# Designing a nanobody against a CdiI C-terminal domain-containing protein

This site asks a binder to cover nonpolar and aromatic side chains on β-strands while accommodating the neighbouring loops, whose acidic side chains and backbone groups are costly to take out of water without new partners. The target is a CdiI C-terminal domain-containing protein from Actinomycetes, possibly a single domain of it, and the binder is a nanobody.

Target sequence: MTFLVVVEGDAGGWGIDRDALTDEIRSRWADVVIDPAHRSAVRSLIWEVESANGSGEAYLHVHEDGTCLYIDLWVEDAIWLATVFRRLTPRDIELVFCDEGYAFDVRLQAGTAEEDLTDLVNAAG

Starting nanobody: QLQLVESGGGLVQAGGSMRLSCAASRNLFPFSVGWHRQAPGKQRELVAKIAGTGTDYADSVKGRFTISRDNTKNTVYLQMNSLKVEDTAVYYCAAESISGLYYYWGQGTQVTVSS

A model of the two together, with the target as the first chain:
Amino acid sequence: MTFLVVVEGDAGGWGIDRDALTDEIRSRWADVVIDPAHRSAVRSLIWEVESANGSGEAYLHVHEDGTCLYIDLWVEDAIWLATVFRRLTPRDIELVFCDEGYAFDVRLQAGTAEEDLTDLVNAAG
Amino acid sequence: QLQLVESGGGLVQAGGSMRLSCAASRNLFPFSVGWHRQAPGKQRELVAKIAGTGTDYADSVKGRFTISRDNTKNTVYLQMNSLKVEDTAVYYCAAESISGLYYYWGQGTQVTVSS
Repeated sequence: MTFLVVVEGDAGGWGIDRDALTDEIRSRWADVVIDPAHRSAVRSLIWEVESANGSGEAYLHVHEDGTCLYIDLWVEDAIWLATVFRRLTPRDIELVFCDEGYAFDVRLQAGTAEEDLTDLVNAAG
Repeated sequence: QLQLVESGGGLVQAGGSMRLSCAASRNLFPFSVGWHRQAPGKQRELVAKIAGTGTDYADSVKGRFTISRDNTKNTVYLQMNSLKVEDTAVYYCAAESISGLYYYWGQGTQVTVSS
């Protein structure tokens, strides 16, 4: 299952600070491999993650100006990364946390903790 | 679920222009979005596709049709110029997830090109 964090509505030209996001990812997963853009015409930055839950990846799309994060990780890791993305996003920009199939979608409010997001995801789906 | 609604179809004379709209109930950012068409008695065929800024077109419409996206309105457009009678079909919007596991279709909008 691929998870997404996506800006809902107008981002006003804002996009995620890629260096700040990378720093957070490295602090959580020290062995992360960063493989920018060479494997895909549509992926502008790729983080290949080895976590205690398993291996996977997160990535940005070349054409989205850092307003959508794709997360192909275990759900606990995806929730953590979603809260990081929220924290790095201006409070007045609306974010949604969802899966590719839209089996669930939840509003990712500023200040949402991992436990709160876990509860929202479990209640939605 | 993701819902897609096409609009903008109708009757147009050959050589004319028309713009179709595909309005989505959710963000289309994470999807490859395509316009397909089905003429009477024919199989549905891909006409144009947009994924990120990358676009692709069927040979029969290259140079005449343009696909574009407005993410602030969750809408994808198909600008059709220099229309031919052969372009007559029901036009469908489709969205495909990156994994290819999820495919969403609109209801279609009729385009009729008269000579």

All structures and binding effects described here are computed, and none is measured. Numbering runs sequentially along each chain, not by an antibody scheme. Mutations are always in the binder, whose binding loops are CDR1, CDR2 and CDR3. Each variant is built on and compared with the current lead, initially the starting nanobody.

1. Q: What does F31W in CDR1 do? A: The variant is inferior by the score and is dropped. Binder F31 rests against target Y102, whereas the tryptophan variant cannot be placed reliably. The larger ring may not fit the same space.

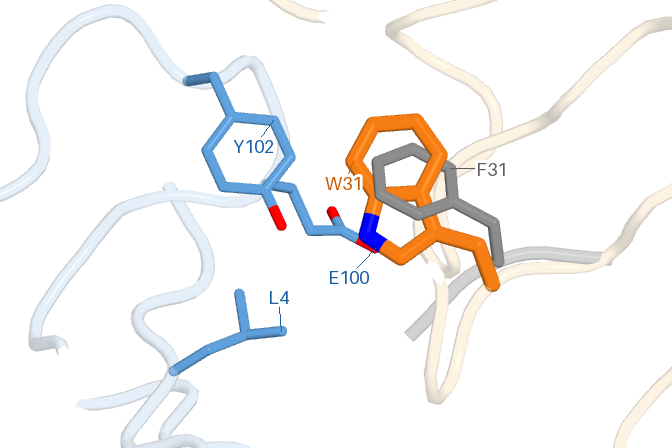
F31W laid onto the earlier pose, with the old side chain gray, the new one orange and target L4, E100 and Y102 blue. Each close-up shows one of several predicted models, with close polar atoms joined by dashes; only those that persist from model to model count as bonds in the text.

2. Q: How does F29Y/F31H in CDR1 fare? A: By the model, it is less likely to bind. In the lead, binder F29 lies against target V6, E64 and C68, and binder F31 against target Y102. Both replacements make a ring more polar, but no dependable pose emerges and their effects cannot be separated. Neither is kept.

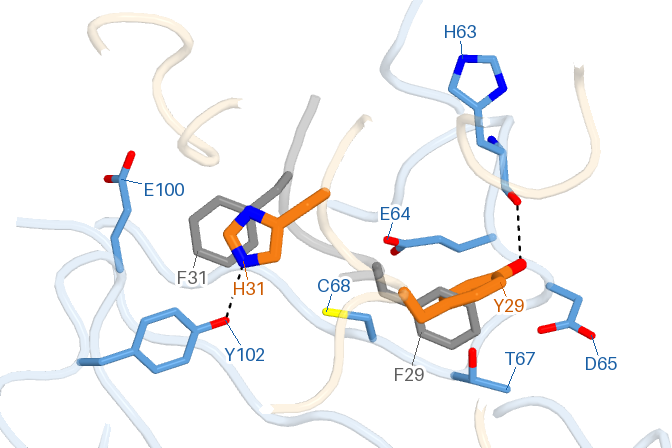
F29Y/F31H with nearby target residues, including E64, C68 and Y102.

3. Q: What follows from S97L in CDR3? A: The score rates it inferior, so serine stays. Binder S97 sits against target E100, and with leucine the binding arrangement becomes uncertain. A bulky hydrocarbon is plausibly a poor neighbour for that carboxylate.

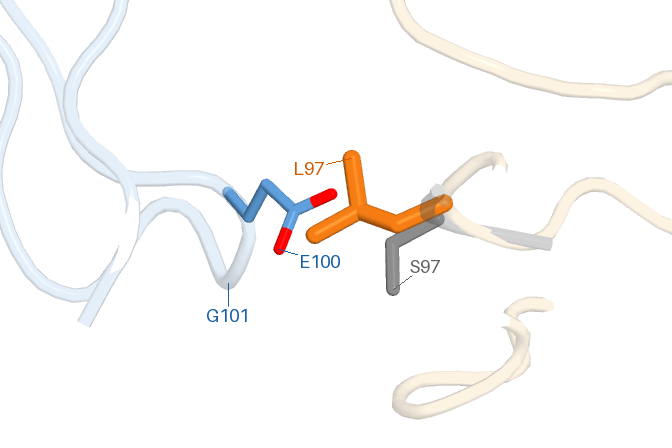
S97L laid onto the earlier pose, beside target E100 and G101.

4. Q: How does S97H, at the same position, compare with the lead? A: It is less likely to bind, by the model, and is set aside. Histidine could in principle hydrogen bond to target E100, yet no trustworthy pose results. Since polar and nonpolar replacements both lose, size may be the difficulty.

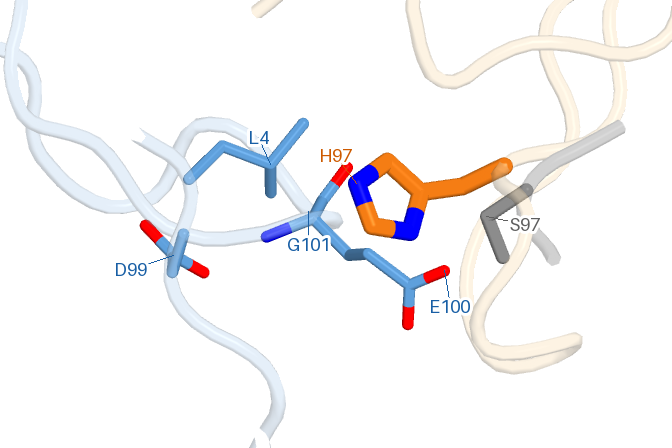
S97H laid onto the earlier pose, near target L4, D99, E100 and G101.

5. Q: What is the effect of F31L in CDR1? A: It is inferior by the score, and phenylalanine remains. Leucine keeps hydrophobic character but removes the ring that meets target Y102, and its own placement is unclear. With tryptophan also disfavoured, the position appears to suit phenylalanine's particular size and shape.

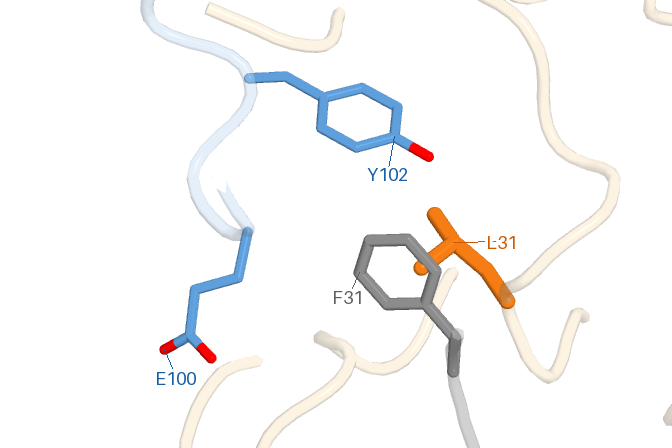
F31L with target E100 and Y102.

6. Q: What happens with A51Y/G52L in CDR2? A: The model makes binding less likely, and the pair is discarded. Binder A51 and G52 only graze target H61 and H63, and the variant has no reliable pose. Added bulk or the loss of glycine's backbone freedom could be responsible.

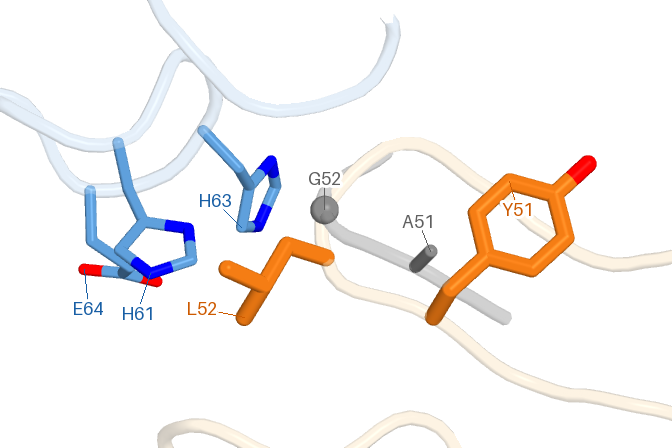
A51Y/G52L with target H61, H63 and E64.

7. Q: Where does T53Q/S97N, spanning CDR2 and CDR3, stand? A: It is inferior by the score, leaving the lead unchanged. Binder T53 brushes target H63, while binder S97 meets target E100. The new amides cannot be located with confidence. Limited room at position 97 would fit the result, although T53Q may contribute.

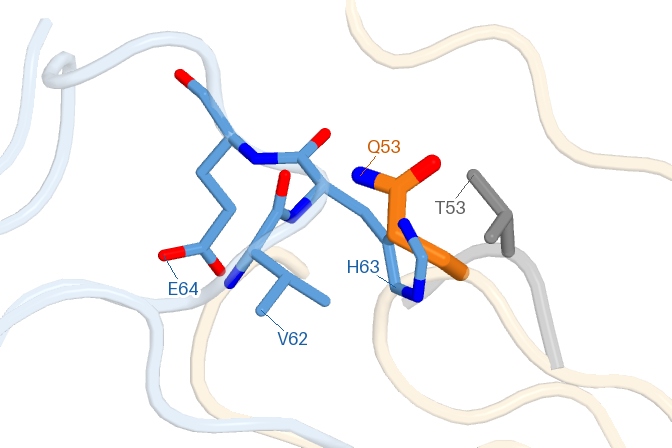
T53Q laid onto the earlier pose, near target V62, H63 and E64.

8. Q: What comes of R26T/Y104V, in CDR1 and CDR3? A: Binding is less likely, by the model, so both are dropped. Binder R26 lies against target Y102 and forms a salt bridge with target D105, while binder Y104 lightly touches target G101. Threonine cannot supply that charge pairing, but with two mutations and an uncertain pose, the cause stays open.

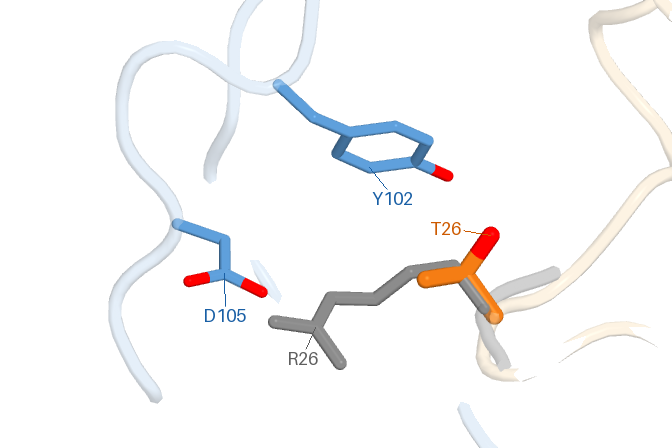
R26T laid onto the earlier pose, with target Y102 and D105.

9. Q: How does N27I/S97L, also in CDR1 and CDR3, perform? A: By the score it is inferior, and it is not retained. The backbone of binder N27 hydrogen bonds to target Y102 in the lead, while the variant's contacts are unresolved. S97L is unfavourable alone, so this says little about N27I.

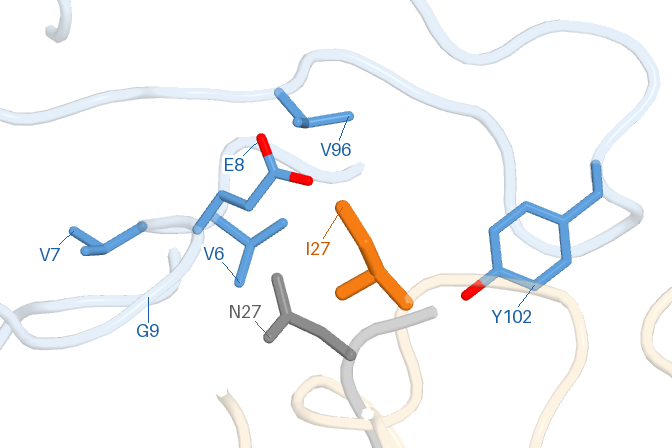
N27I with target V6, V7, E8, G9, V96 and Y102.

10. Q: What does F29R/Y102F, in CDR1 and CDR3, do? A: It is far superior by the score and becomes the current lead. Binder R29 keeps phenylalanine's contacts with target V6 and E64, exchanging C68 for V7 and T67. It hydrogen bonds to target T67 and the backbone of V7 and G9, and forms a salt bridge with E64. Binder F102 covers target E100 and G101 as tyrosine does.

Elsewhere, binder P30 gains contact with target V6, and the backbones of binder Q1 and G52 gain hydrogen bonds to target Y102 and E64, respectively. Arginine's nonpolar stem and donor-rich tip plausibly suit this junction of strand and loop, although neither mutation is tested alone.

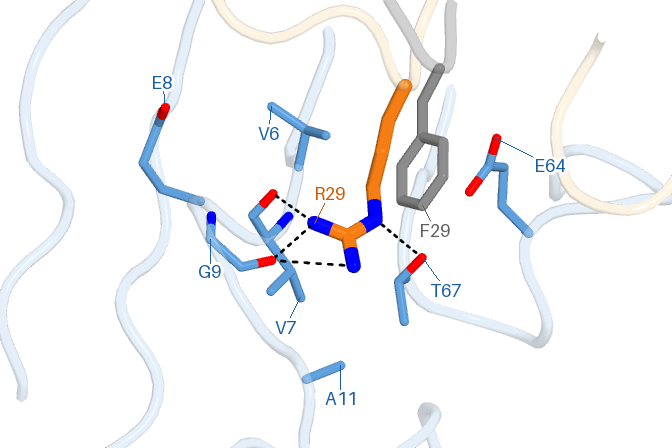
F29R among target residues including V6, V7, G9, E64 and T67.

11. Q: What does A51Y in CDR2 do on this lead? A: The score is about level, and alanine stays. Binder A51 skims target H61, H63 and E64, whereas tyrosine settles against H63. That closer contact brings no evident benefit.

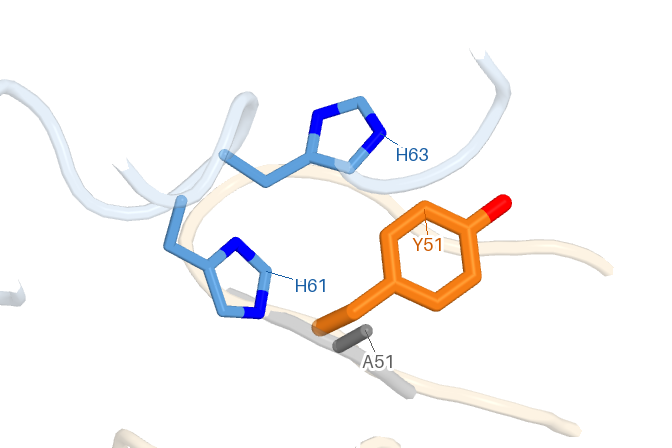
A51Y beside target H61 and H63.

12. Q: What about A51D? A: By the model, it is about as likely to bind as the lead, and it is not adopted. Aspartate also replaces alanine's glancing contacts with packing against target H63. Such different side chains giving similar outcomes suggests a tolerant position where meeting H63 adds little.

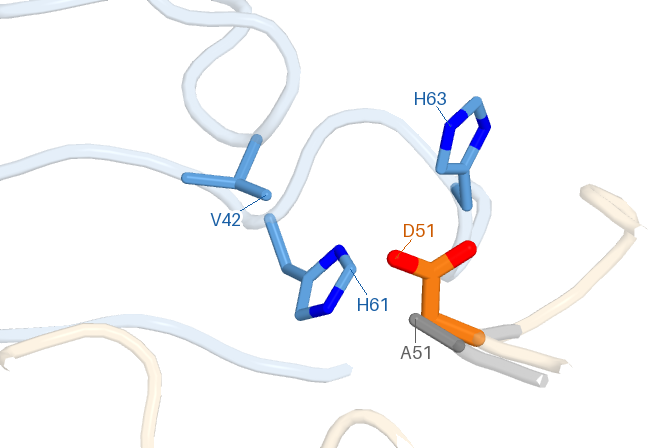
A51D with target V42, H61 and H63.

13. Q: How does I98V in CDR3 fare? A: It is comparable by the score, so the lead stands. Binder I98 contacts target V42, H61 and Y70. Valine touches Y59 in place of H61 and keeps the backbone hydrogen bond to target E100. This largely aromatic patch seems to accept a shorter hydrophobic side chain.

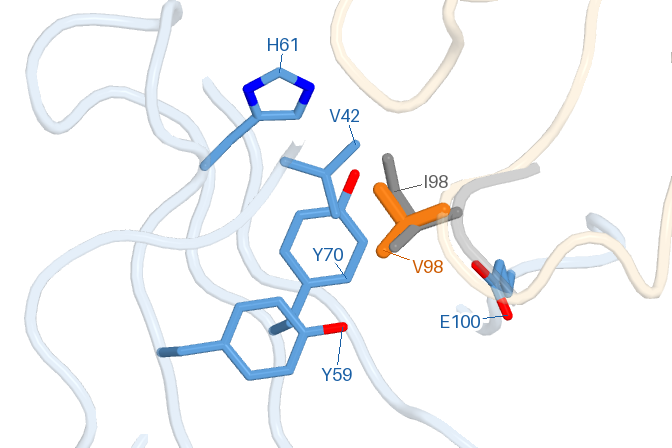
I98V with target V42, Y59, H61, Y70 and E100.

14. Q: What is the effect of R29H in CDR1? A: The variant is far less likely to bind, by the model, and arginine is kept. Histidine still touches target V6 and E64, but loses the salt bridge and the hydrogen bonds to target V7, G9 and T67. Being shorter and mostly neutral, it probably cannot reproduce that network. This single mutation shows how much position 29 matters.

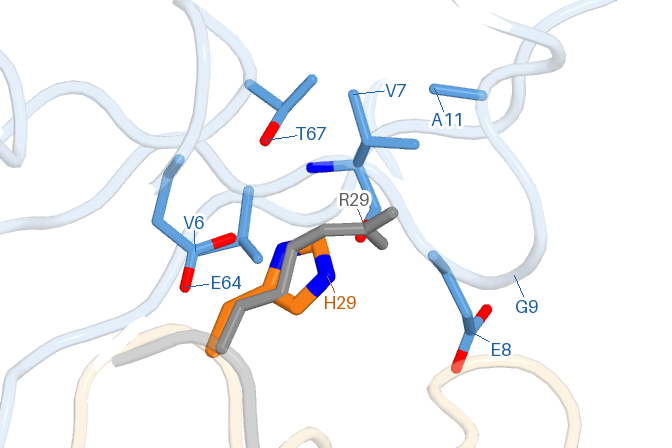
R29H among target residues including V6, V7, G9, E64 and T67.

15. Q: Where does A51F in CDR2 stand? A: Superior by the score, it becomes the current lead. Phenylalanine packs against target H61 and E64, which alanine only grazes, and binder T53 gains a hydrogen bond to the backbone of target H63. Meanwhile, target E64 loses its packing and salt bridge with binder R29 and its hydrogen bond with binder G52. Tyrosine and aspartate meet target H63 instead, so a wholly nonpolar ring may find a more useful seat.

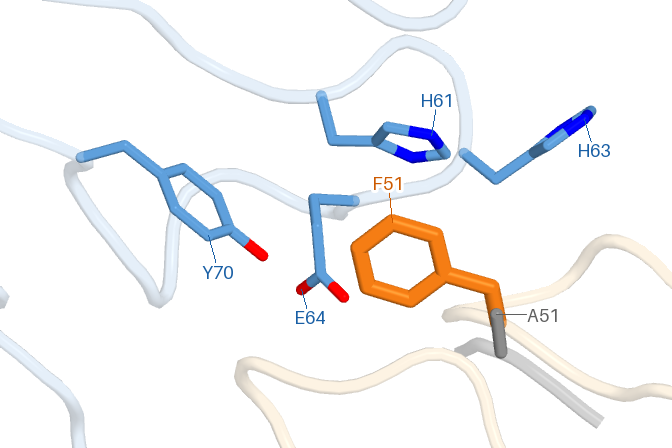
A51F with target H61, H63, E64 and Y70.

16. Q: What follows from S97T in CDR3? A: The model rates binding less likely, so serine remains. Threonine still meets target E100, but the backbone of binder I98 loses its hydrogen bond to that residue, and binder F51 loses contact with target E64. Even an added methyl group may shift the fit, consistent with the larger replacements here.

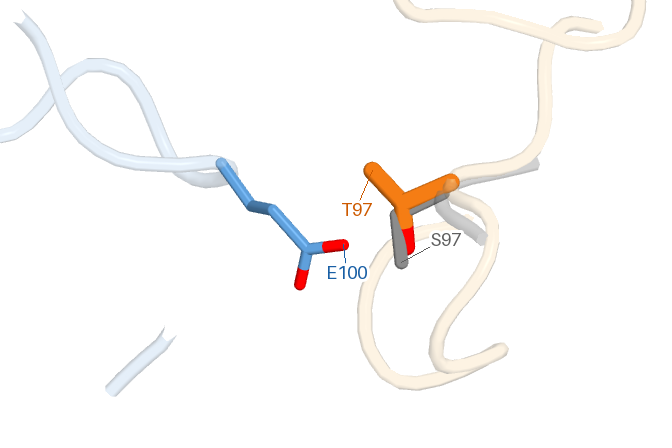
S97T beside target E100.

17. Q: What happens with P30Y in CDR1? A: It is far inferior by the score and is discarded. Like proline, tyrosine covers target L4, V6 and C68, but the backbone hydrogen bond to target Y70 disappears. Binder L2 also parts from target Y102, and binder T53 loses a hydrogen bond to the backbone of target H63. Proline's compact, rigid ring may hold CDR1 in a shape that seats the wider interface.

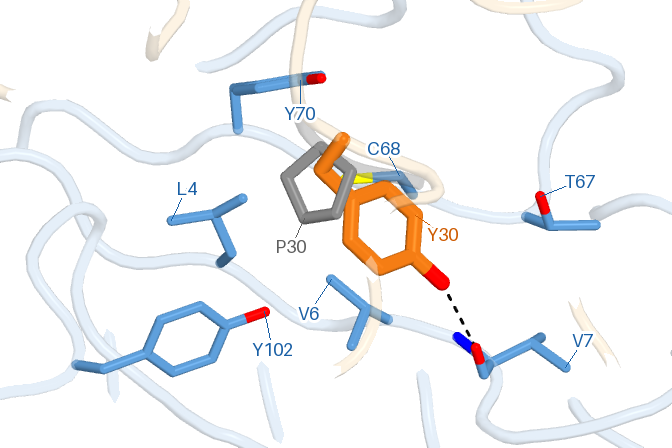
P30Y among target residues including L4, V6, C68 and Y70.

18. Q: How does I98P in CDR3 perform? A: Its likelihood of binding is about unchanged, by the model, and isoleucine stays. In this lead, binder I98 contacts target Y59, H61 and Y70, of which proline keeps only Y70. The backbone hydrogen bonds from binder positions 98 and 99 to target E100 also vanish. The contacts do not explain why these losses are tolerated.

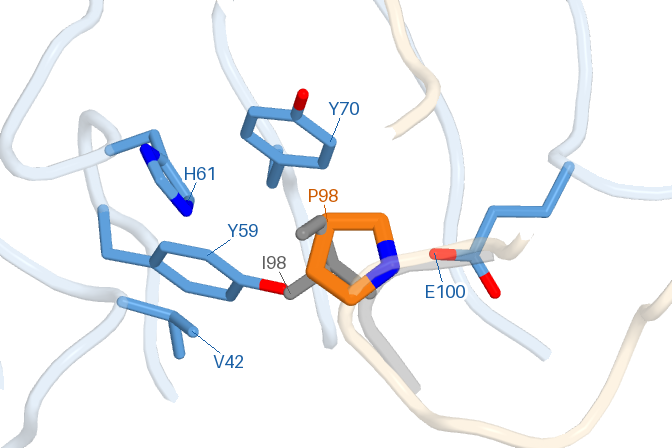
I98P with target V42, Y59, H61, Y70 and E100.

19. Q: What comes of R29W/T53N, in CDR1 and CDR2? A: By the model, it is far less likely to bind, and neither mutation is kept. Tryptophan merely brushes target T67, C68 and Y70, giving up arginine's packing and hydrogen bonds. Binder N53 touches target H63 without threonine's hydrogen bonds, and binder F51 loses target E64. Given R29H, losing arginine is a likely cause, though T53N may share the cost.

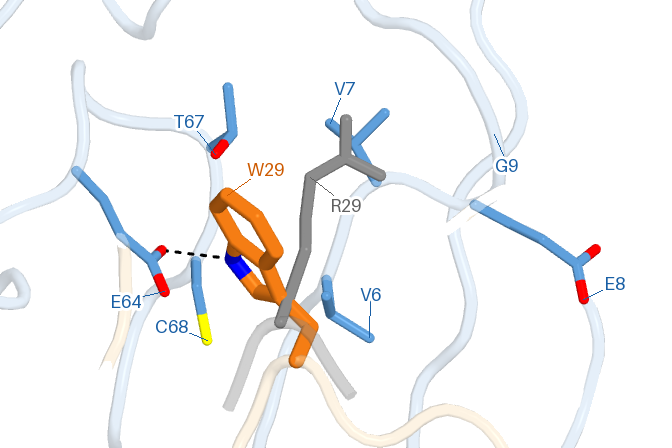
R29W among target residues including V6, V7, G9, T67 and C68.

The best design overall is variant 15, which carries F29R/A51F/Y102F and is far superior to the start by the score.

Final nanobody: QLQLVESGGGLVQAGGSMRLSCAASRNLRPFSVGWHRQAPGKQRELVAKIFGTGTDYADSVKGRFTISRDNTKNTVYLQMNSLKVEDTAVYYCAAESISGLFYYWGQGTQVTVSS

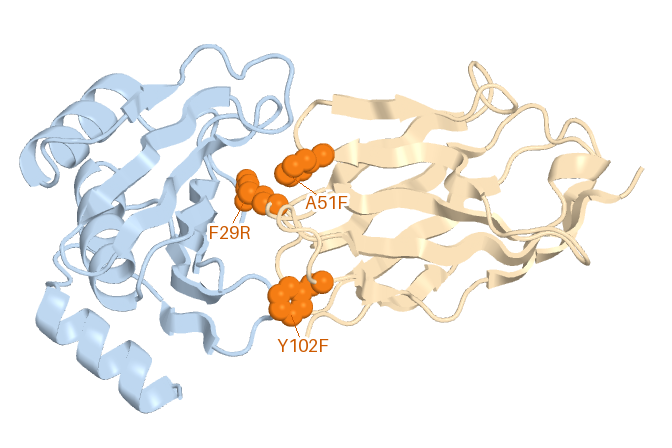
The final complex, with the target pale blue, the binder pale orange and the side chains changed by F29R/A51F/Y102F as orange spheres.

For this target, the predictions favour a CDR1 that combines hydrogen bonding with compact packing. Binder position 29 is best served by arginine, reaching target T67 and the backbone of V7 and G9, although its salt bridge to target E64 appears dispensable. Proline is favoured at binder position 30, over target L4, V6 and C68, and phenylalanine at 31, against target Y102.

In CDR2, the predictions favour phenylalanine at 51, against target H61 and E64, with binder T53 bonding to the backbone of target H63. In CDR3, they favour a small serine at 97, beside target E100, while position 98 accepts several modest nonpolar side chains against target Y70. The changes to avoid for predicted binding are replacing binder R29 with a ring, putting a large aromatic at 30, resizing F31 and enlarging S97.